Mutating a minibinder against an antibiotic biosynthesis monooxygenase

Our target was an antibiotic biosynthesis monooxygenase from Roseobacteraceae.

Target sequence: MAVLVIAELKTAYERRDTLLEFVQTLAAHSRAEPGCLSYRPMLDVDQAGTIVIVEKWQSAAALEAHGQTAHMADFKAELGGVEVSIETFDIANPS

Starting binder: MKYKVKVSLNPNLSATFFFDGEQVRYRVFDKNGKEVPNPKVSEAKIEFGAKLFRSFFPDEVKKAKKR

Modelled complex:
Amino acid sequence: MAVLVIAELKTAYERRDTLLEFVQTLAAHSRAEPGCLSYRPMLDVDQAGTIVIVEKWQSAAALEAHGQTAHMADFKAELGGVEVSIETFDIANPS
Amino acid sequence: MKYKVKVSLNPNLSATFFFDGEQVRYRVFDKNGKEVPNPKVSEAKIEFGAKLFRSFFPDEVKKAKKR
């Protein structure tokens, strides 16, 4: 069962561009992970300090492994003052 | 500072996982954001959500004392 993820990162607007640089680095590494089907950072047009990441993972296990990677640990170190919400959905096979 | 994981249980219900200061807990909500008092929940999905929270937010969990 594939997993759709909607991650929402809310920060003060003046921090948004710095956080986005970290998100872009995270996205590049995440796309190379086993089981990552897509990893798409986006800016919320209505919430200036909000970055949204839409992700698809081949399985729940692939998503769990993603949470334990070194590049995720590096990214998490930059989340001071950032509100993080991760929503997951089981989806029909996207391929 | 506020961290949560939300897992879709089915089209109508989701489980929101959070740290209460001592342990990772969850509450179940319907599509309107109303808490469901006696939800029927998959054990596998609850374990997945709790495991995912601990994986993504280990520093939040570390604030709790070891028991």

Every structure and outcome here came from a computer prediction, and none was confirmed by experiment.

We began by changing the binder's lysine 2 to valine, lysine 6 to serine and serine 55 to histidine. The starting design remained the better predicted binder. The variant could not be placed reliably, so we knew only the old contacts. Lys2 and Lys6 had paired backbones with the target's Val84 to Thr88 strand, and Lys6 had formed a salt bridge with its Glu87, which serine cannot do.

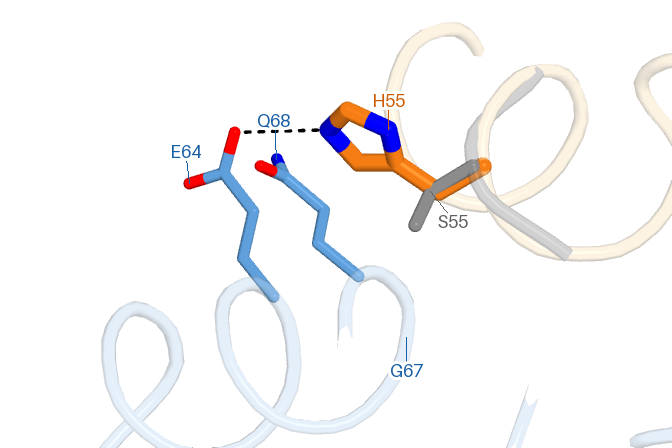
Serine 55 to histidine near the target's Glu64, Gly67 and Gln68, with the old side chain gray, the new one orange and target residues blue. The close-ups each come from a single predicted structure, whose polar contacts are dashed; some don't hold up in repeat predictions, and the text doesn't count them.

Through serine 8 to histidine, lysine 51 to arginine and phenylalanine 56 to methionine, predicted affinity rose. On the binder's first strand, His8 added a hydrogen bond to the target's Glu87 and lay against its Phe89. In the first helix, Arg51 preserved a salt bridge with the target's Glu64, while Met56 kept most of phenylalanine's nonpolar contacts. Histidine's longer reach may have helped, though all three mutations came together. This became the running best.

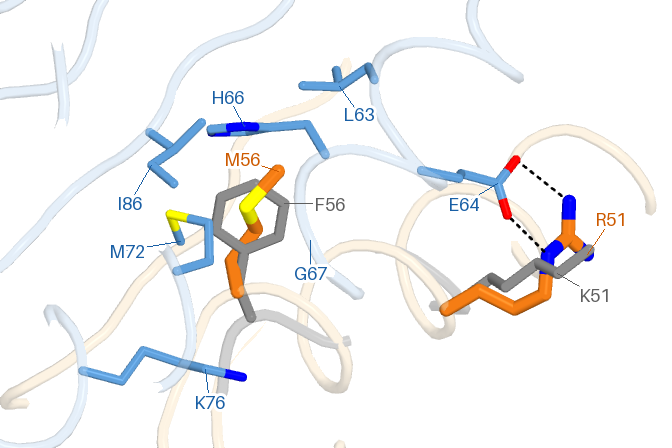
Phenylalanine 56 to methionine and lysine 51 to arginine, with the target's Leu63, Glu64, His66, Gly67 and Ile86.

With phenylalanine 48 to arginine, phenylalanine 57 to aspartate and proline 58 to glutamate, the binder was predicted to hold less tightly. Arg48 gained a salt bridge with the target's Asp90 but left its Glu64. Asp57 lost the ring's contacts with the target's Val84 and Ile86, and Glu58 only grazed its Lys76. Charges were probably poor substitutes on these greasy surfaces.

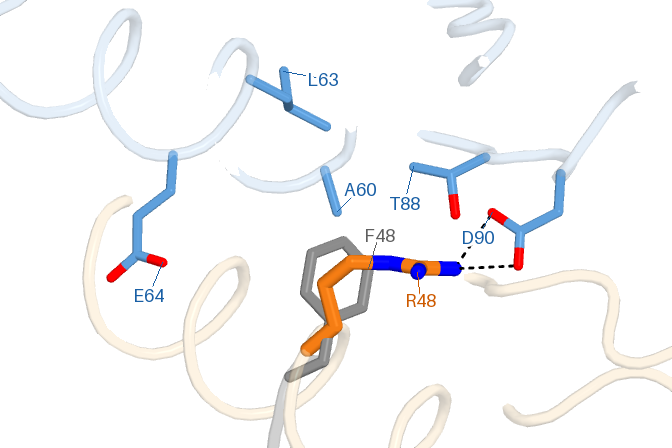
Phenylalanine 48 to arginine, with the target's Ala60, Glu64 and Asp90.

When we changed lysine 2 to glutamine, phenylalanine 48 to tyrosine and arginine 51 to tyrosine, the running best stayed ahead in predicted binding. Gln2 added hydrogen bonds to the target's backbone at Leu79 and Val82. But Tyr48 lost contact with the target's Glu64, Tyr51 offered that residue only a neutral hydrogen bond, and the binder's Lys45 left the target's Asp90. The lost charge pairs may have outweighed the gains.

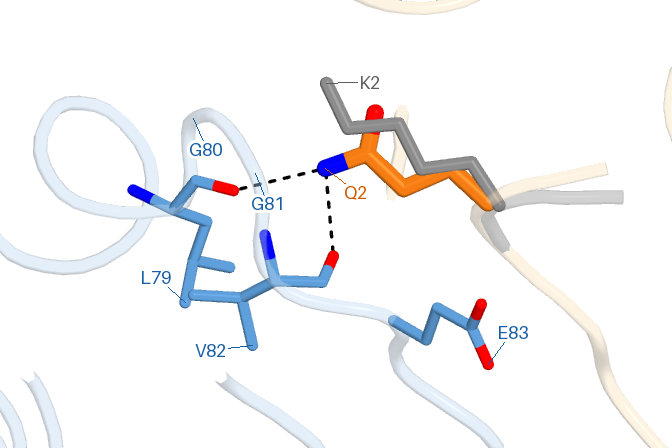
Lysine 2 to glutamine, with the target's Leu79 to Glu83.

Changing methionine 1 to isoleucine, phenylalanine 48 to lysine and leucine 52 to methionine lowered predicted affinity. Residue 1 stayed peripheral, and Met52 added contact with the target's Thr88. Lys48 gave up the ring's contacts with the target's Ala60 and Glu64 and paired with its Asp90, while the binder's Lys45 lost that same partner. One salt bridge seemed merely to replace another.

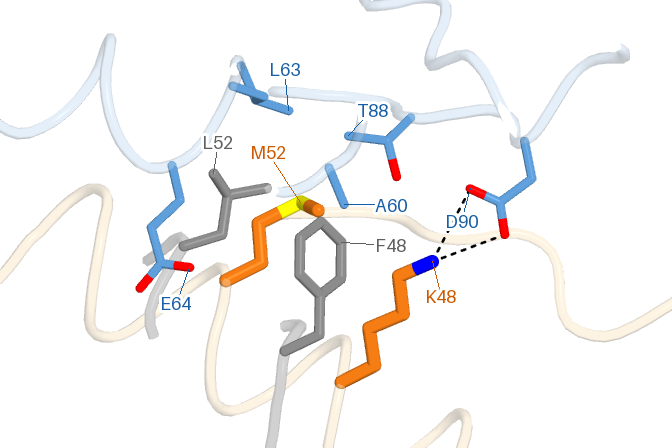
Phenylalanine 48 to lysine and leucine 52 to methionine, with the target's Ala60, Leu63, Glu64, Thr88 and Asp90.

With methionine 1 to leucine, phenylalanine 53 to tyrosine and serine 55 to isoleucine, modelled binding grew tighter. Neither Leu1 nor Tyr53 made lasting contact with the target. Ser55 had touched the target's Gly67, whereas Ile55 also covered Glu64 and Gln68 and kept the backbone hydrogen bond to Lys76. Glycine leaves room on a helix surface, and the larger side chain plausibly filled it. We carried all three mutations forward.

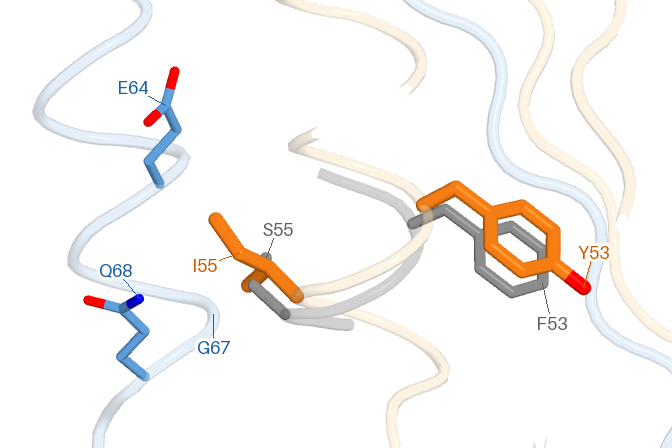
Serine 55 to isoleucine and phenylalanine 53 to tyrosine, with the target's Glu64, Gly67 and Gln68.

Once we changed valine 5 to isoleucine, lysine 6 to glutamine and valine 7 to tyrosine, the running best was by far the better predicted binder. The variant docked differently. Gln6 paired with the target's backbone at Asp90 instead of Ile86 and Thr88, and the salt bridge to Glu87 vanished. Ile5 reached the target's Ile91, and Tyr7 its Glu87 and Phe89, suggesting that the strand had slid out of register.

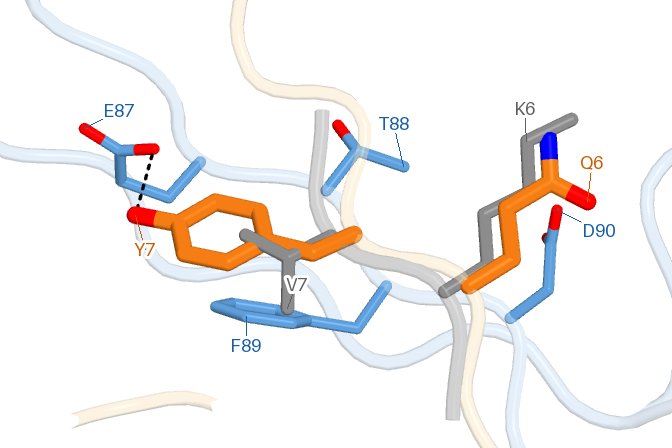
Lysine 6 to glutamine and valine 7 to tyrosine near the target's Glu87 to Asp90, with the old binder laid onto the new pose.

Through valine 7 to serine, histidine 8 to tyrosine and methionine 56 to tyrosine, predicted affinity fell sharply. The contacts did not explain this well. Ser7 gained a hydrogen bond to the target's Thr88, Tyr8 kept most of histidine's interactions, and Tyr56 added the target's Gly67 to Met72 and Ile86. Perhaps the new hydroxyl groups were costly to bury.

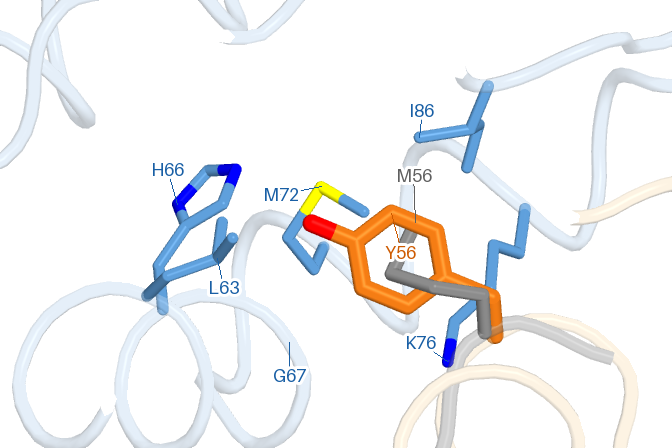
Methionine 56 to tyrosine, with the target's Gly67, Met72 and Ile86.

With lysine 2 to arginine, lysine 4 to arginine and phenylalanine 57 to valine, the binder was predicted to hold about as tightly. Both arginines kept the backbone hydrogen bonds to the target's strand, which need no particular side chain. Val57 no longer reached the target's Val84 and Ile86, so the ring appeared dispensable, at least in this combination. We kept the running best.

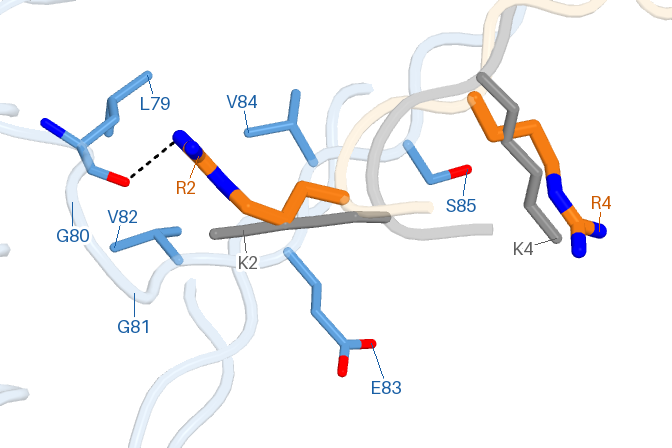
Lysine 4 to arginine and lysine 2 to arginine, with the target's Gly81 to Ser85.

After lysine 2 to tryptophan, tyrosine 3 to tryptophan and methionine 56 to glutamine, the running best led by a wide margin in predicted binding. Trp2 lost the backbone pairing with the target's Val84, and Trp3 left that valine too. Gln56 still touched the target's Ile86 but not its Met72. Bulky rings may have frayed the strand's end, and an amide probably suited the nonpolar patch poorly.

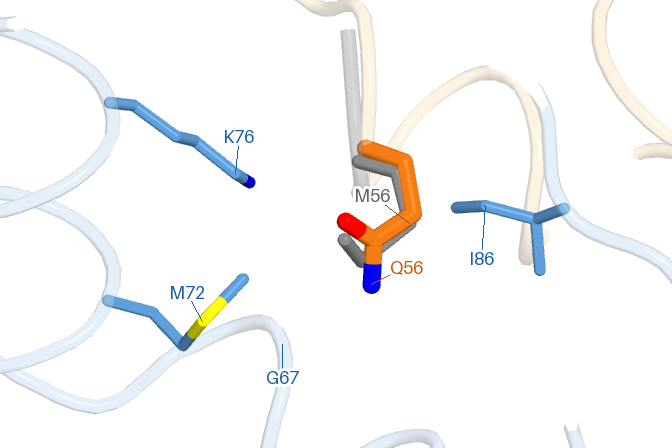
Methionine 56 to glutamine, with the target's Met72 and Ile86.

Changing leucine 52 to arginine, isoleucine 55 to leucine and phenylalanine 57 to leucine cut predicted affinity greatly. No dependable binding arrangement emerged. Leu52 had rested against the target's Leu63, so a charge there was a natural suspect, although we could not separate it from the milder substitutions.

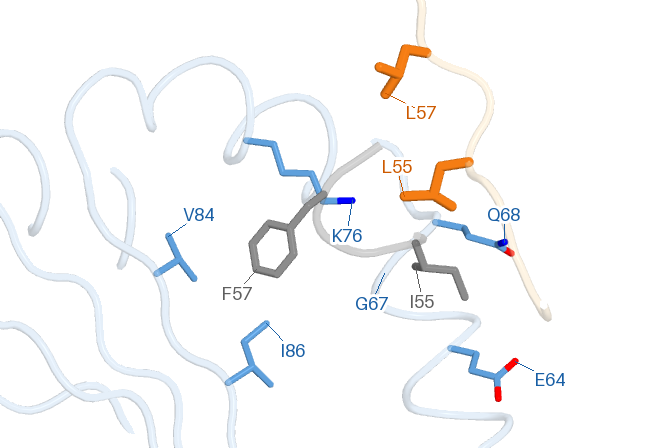
Isoleucine 55 to leucine and phenylalanine 57 to leucine near the target's Gly67, Gln68, Val84 and Ile86, with the variant laid onto the earlier design's pose.

With lysine 4 to tryptophan, histidine 8 to phenylalanine and isoleucine 55 to serine, modelled binding was much weaker. Trp4 kept the backbone pairing and added the target's Glu83. Phe8 still met the target's Phe89, but its ring could not hydrogen bond to Glu87, and its backbone bond to Thr88 went too. Ser55 uncovered the target's Glu64 and Gln68. These losses supported our earlier reading of positions 8 and 55, without isolating either.

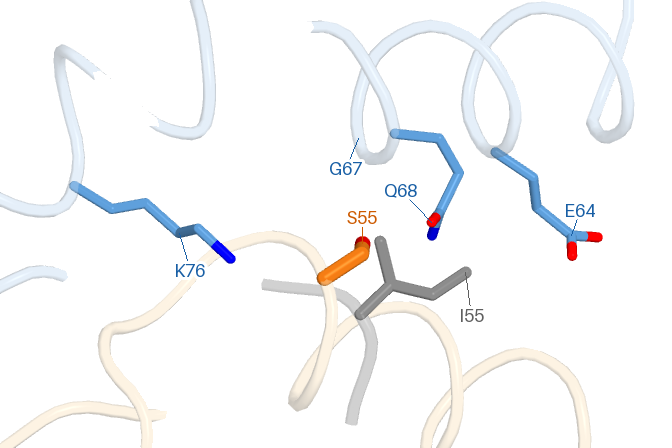
Isoleucine 55 to serine, with the target's Glu64, Gly67, Gln68 and Lys76.

When we changed proline 37 to leucine, aspartate 59 to glutamate and lysine 65 to arginine, the running best was overtaken in predicted binding. None of these positions, in a loop and the second helix, engaged the target before or after, so contacts gave no explanation. The effect may have come through the binder's own fold, since glutamate favors helices more than aspartate does. This variant became the running best.

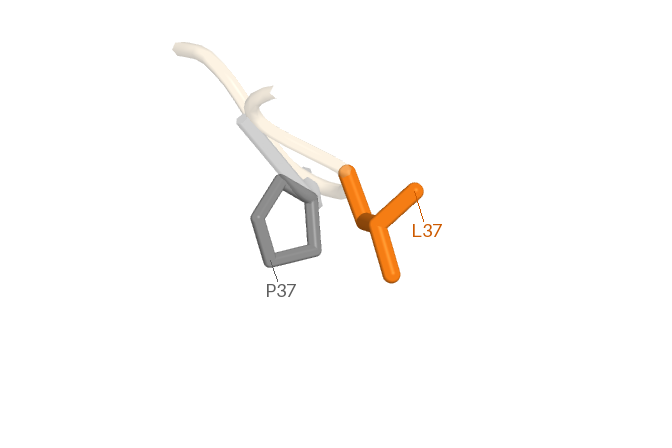
Proline 37 to leucine, with no target residue close enough to draw.

Through lysine 6 to arginine, phenylalanine 48 to methionine and methionine 56 to lysine, predicted affinity dropped steeply. The variant's position on the target was uncertain. Arginine preserved the charge at position 6, but position 48 lost its ring, and lysine put a charge where Met56 had met the target's Met72 and Ile86. That charge seemed the likeliest cause.

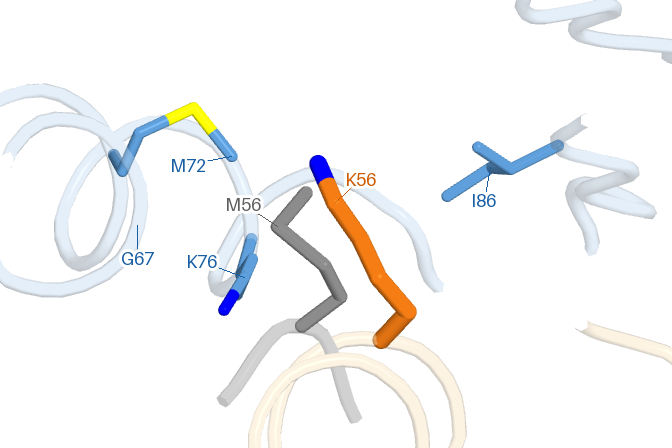
Methionine 56 to lysine, with the target's Met72 and Ile86.

With lysine 2 to arginine, valine 5 to serine and lysine 45 to alanine, the binder was predicted to hold far less tightly. Arg2 kept its backbone pairing and had been tolerated earlier, which pointed toward the other mutations. Ala45 removed the salt bridge with the target's Asp90. Ser5 touched the target's Ile86, but serine supports a strand less well than valine, so either could have mattered.

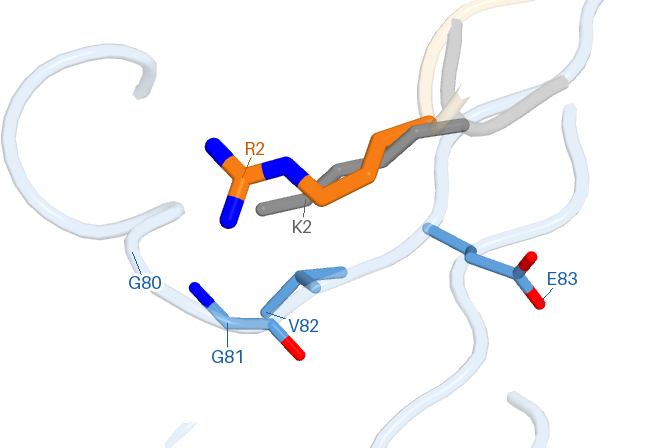
Lysine 2 to arginine, with the target's Gly80 to Glu83.

After leucine 1 to methionine, glutamine 23 to glutamate and arginine 27 to lysine, the running best remained the better predicted binder. None of these residues held any contact with the target. Elsewhere, the binder's Arg51 no longer lay against the target's Glu64, but the contacts offered little explanation.

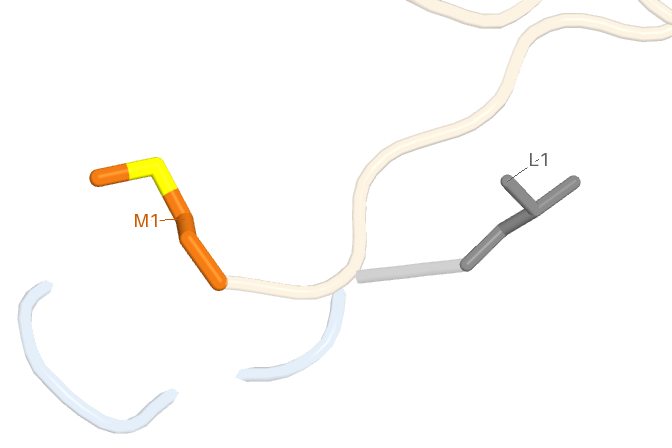
Leucine 1 to methionine, with the old binder laid onto the new pose and no target residue close enough to draw.

The best design overall was therefore the one that added Leu37, Glu59 and Arg65 to the earlier His8, Arg51, Met56, Leu1, Tyr53 and Ile55. It was predicted to bind far better than the starting design, with a confidently modelled interface.

Final binder: LKYKVKVHLNPNLSATFFFDGEQVRYRVFDKNGKEVLNPKVSEAKIEFGARLYRIMFPEEVKKARKR

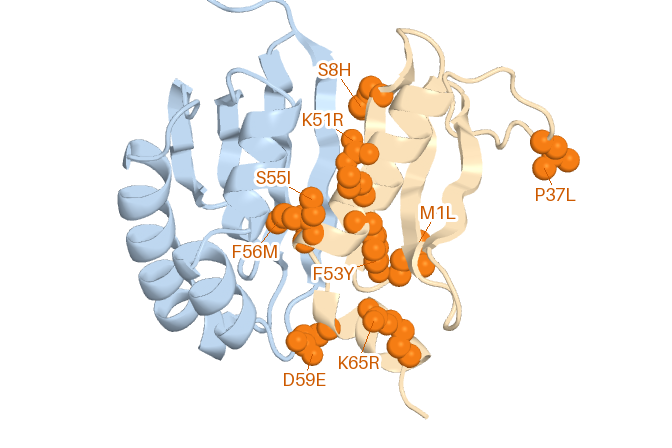
The whole final complex, with the target pale blue, the binder pale orange and side chains that differ from the start as orange spheres.

So what did this target want? The predictions favored a binder strand paired in register, with positions 2, 4, 6 and 8 hydrogen bonding to the target's backbone at Val84, Ile86 and Thr88. They favored His8 against the target's Glu87 and Phe89, and positive side chains at binder positions 6, 45 and 51, facing the target's Glu87, Asp90 and Glu64 respectively.

On the binder's helix, the predictions favored nonpolar side chains: Phe48 against the target's Ala60 and Glu64, Leu52 against its Leu63, Ile55 over its Gly67, and Met56 against its Met72 and Ile86. Phe57 covered the target's Val84 and Ile86, though a variant with valine there held level.

Because mutations came in groups, the warnings remained inferences. The predictions disfavored variants with charges at binder positions 48, 52, 56 or 57, tryptophans at 2 and 3, or replacements for the valines at 5 and 7. New hydrogen bonds and salt bridges did not rescue variants that gave up established contacts.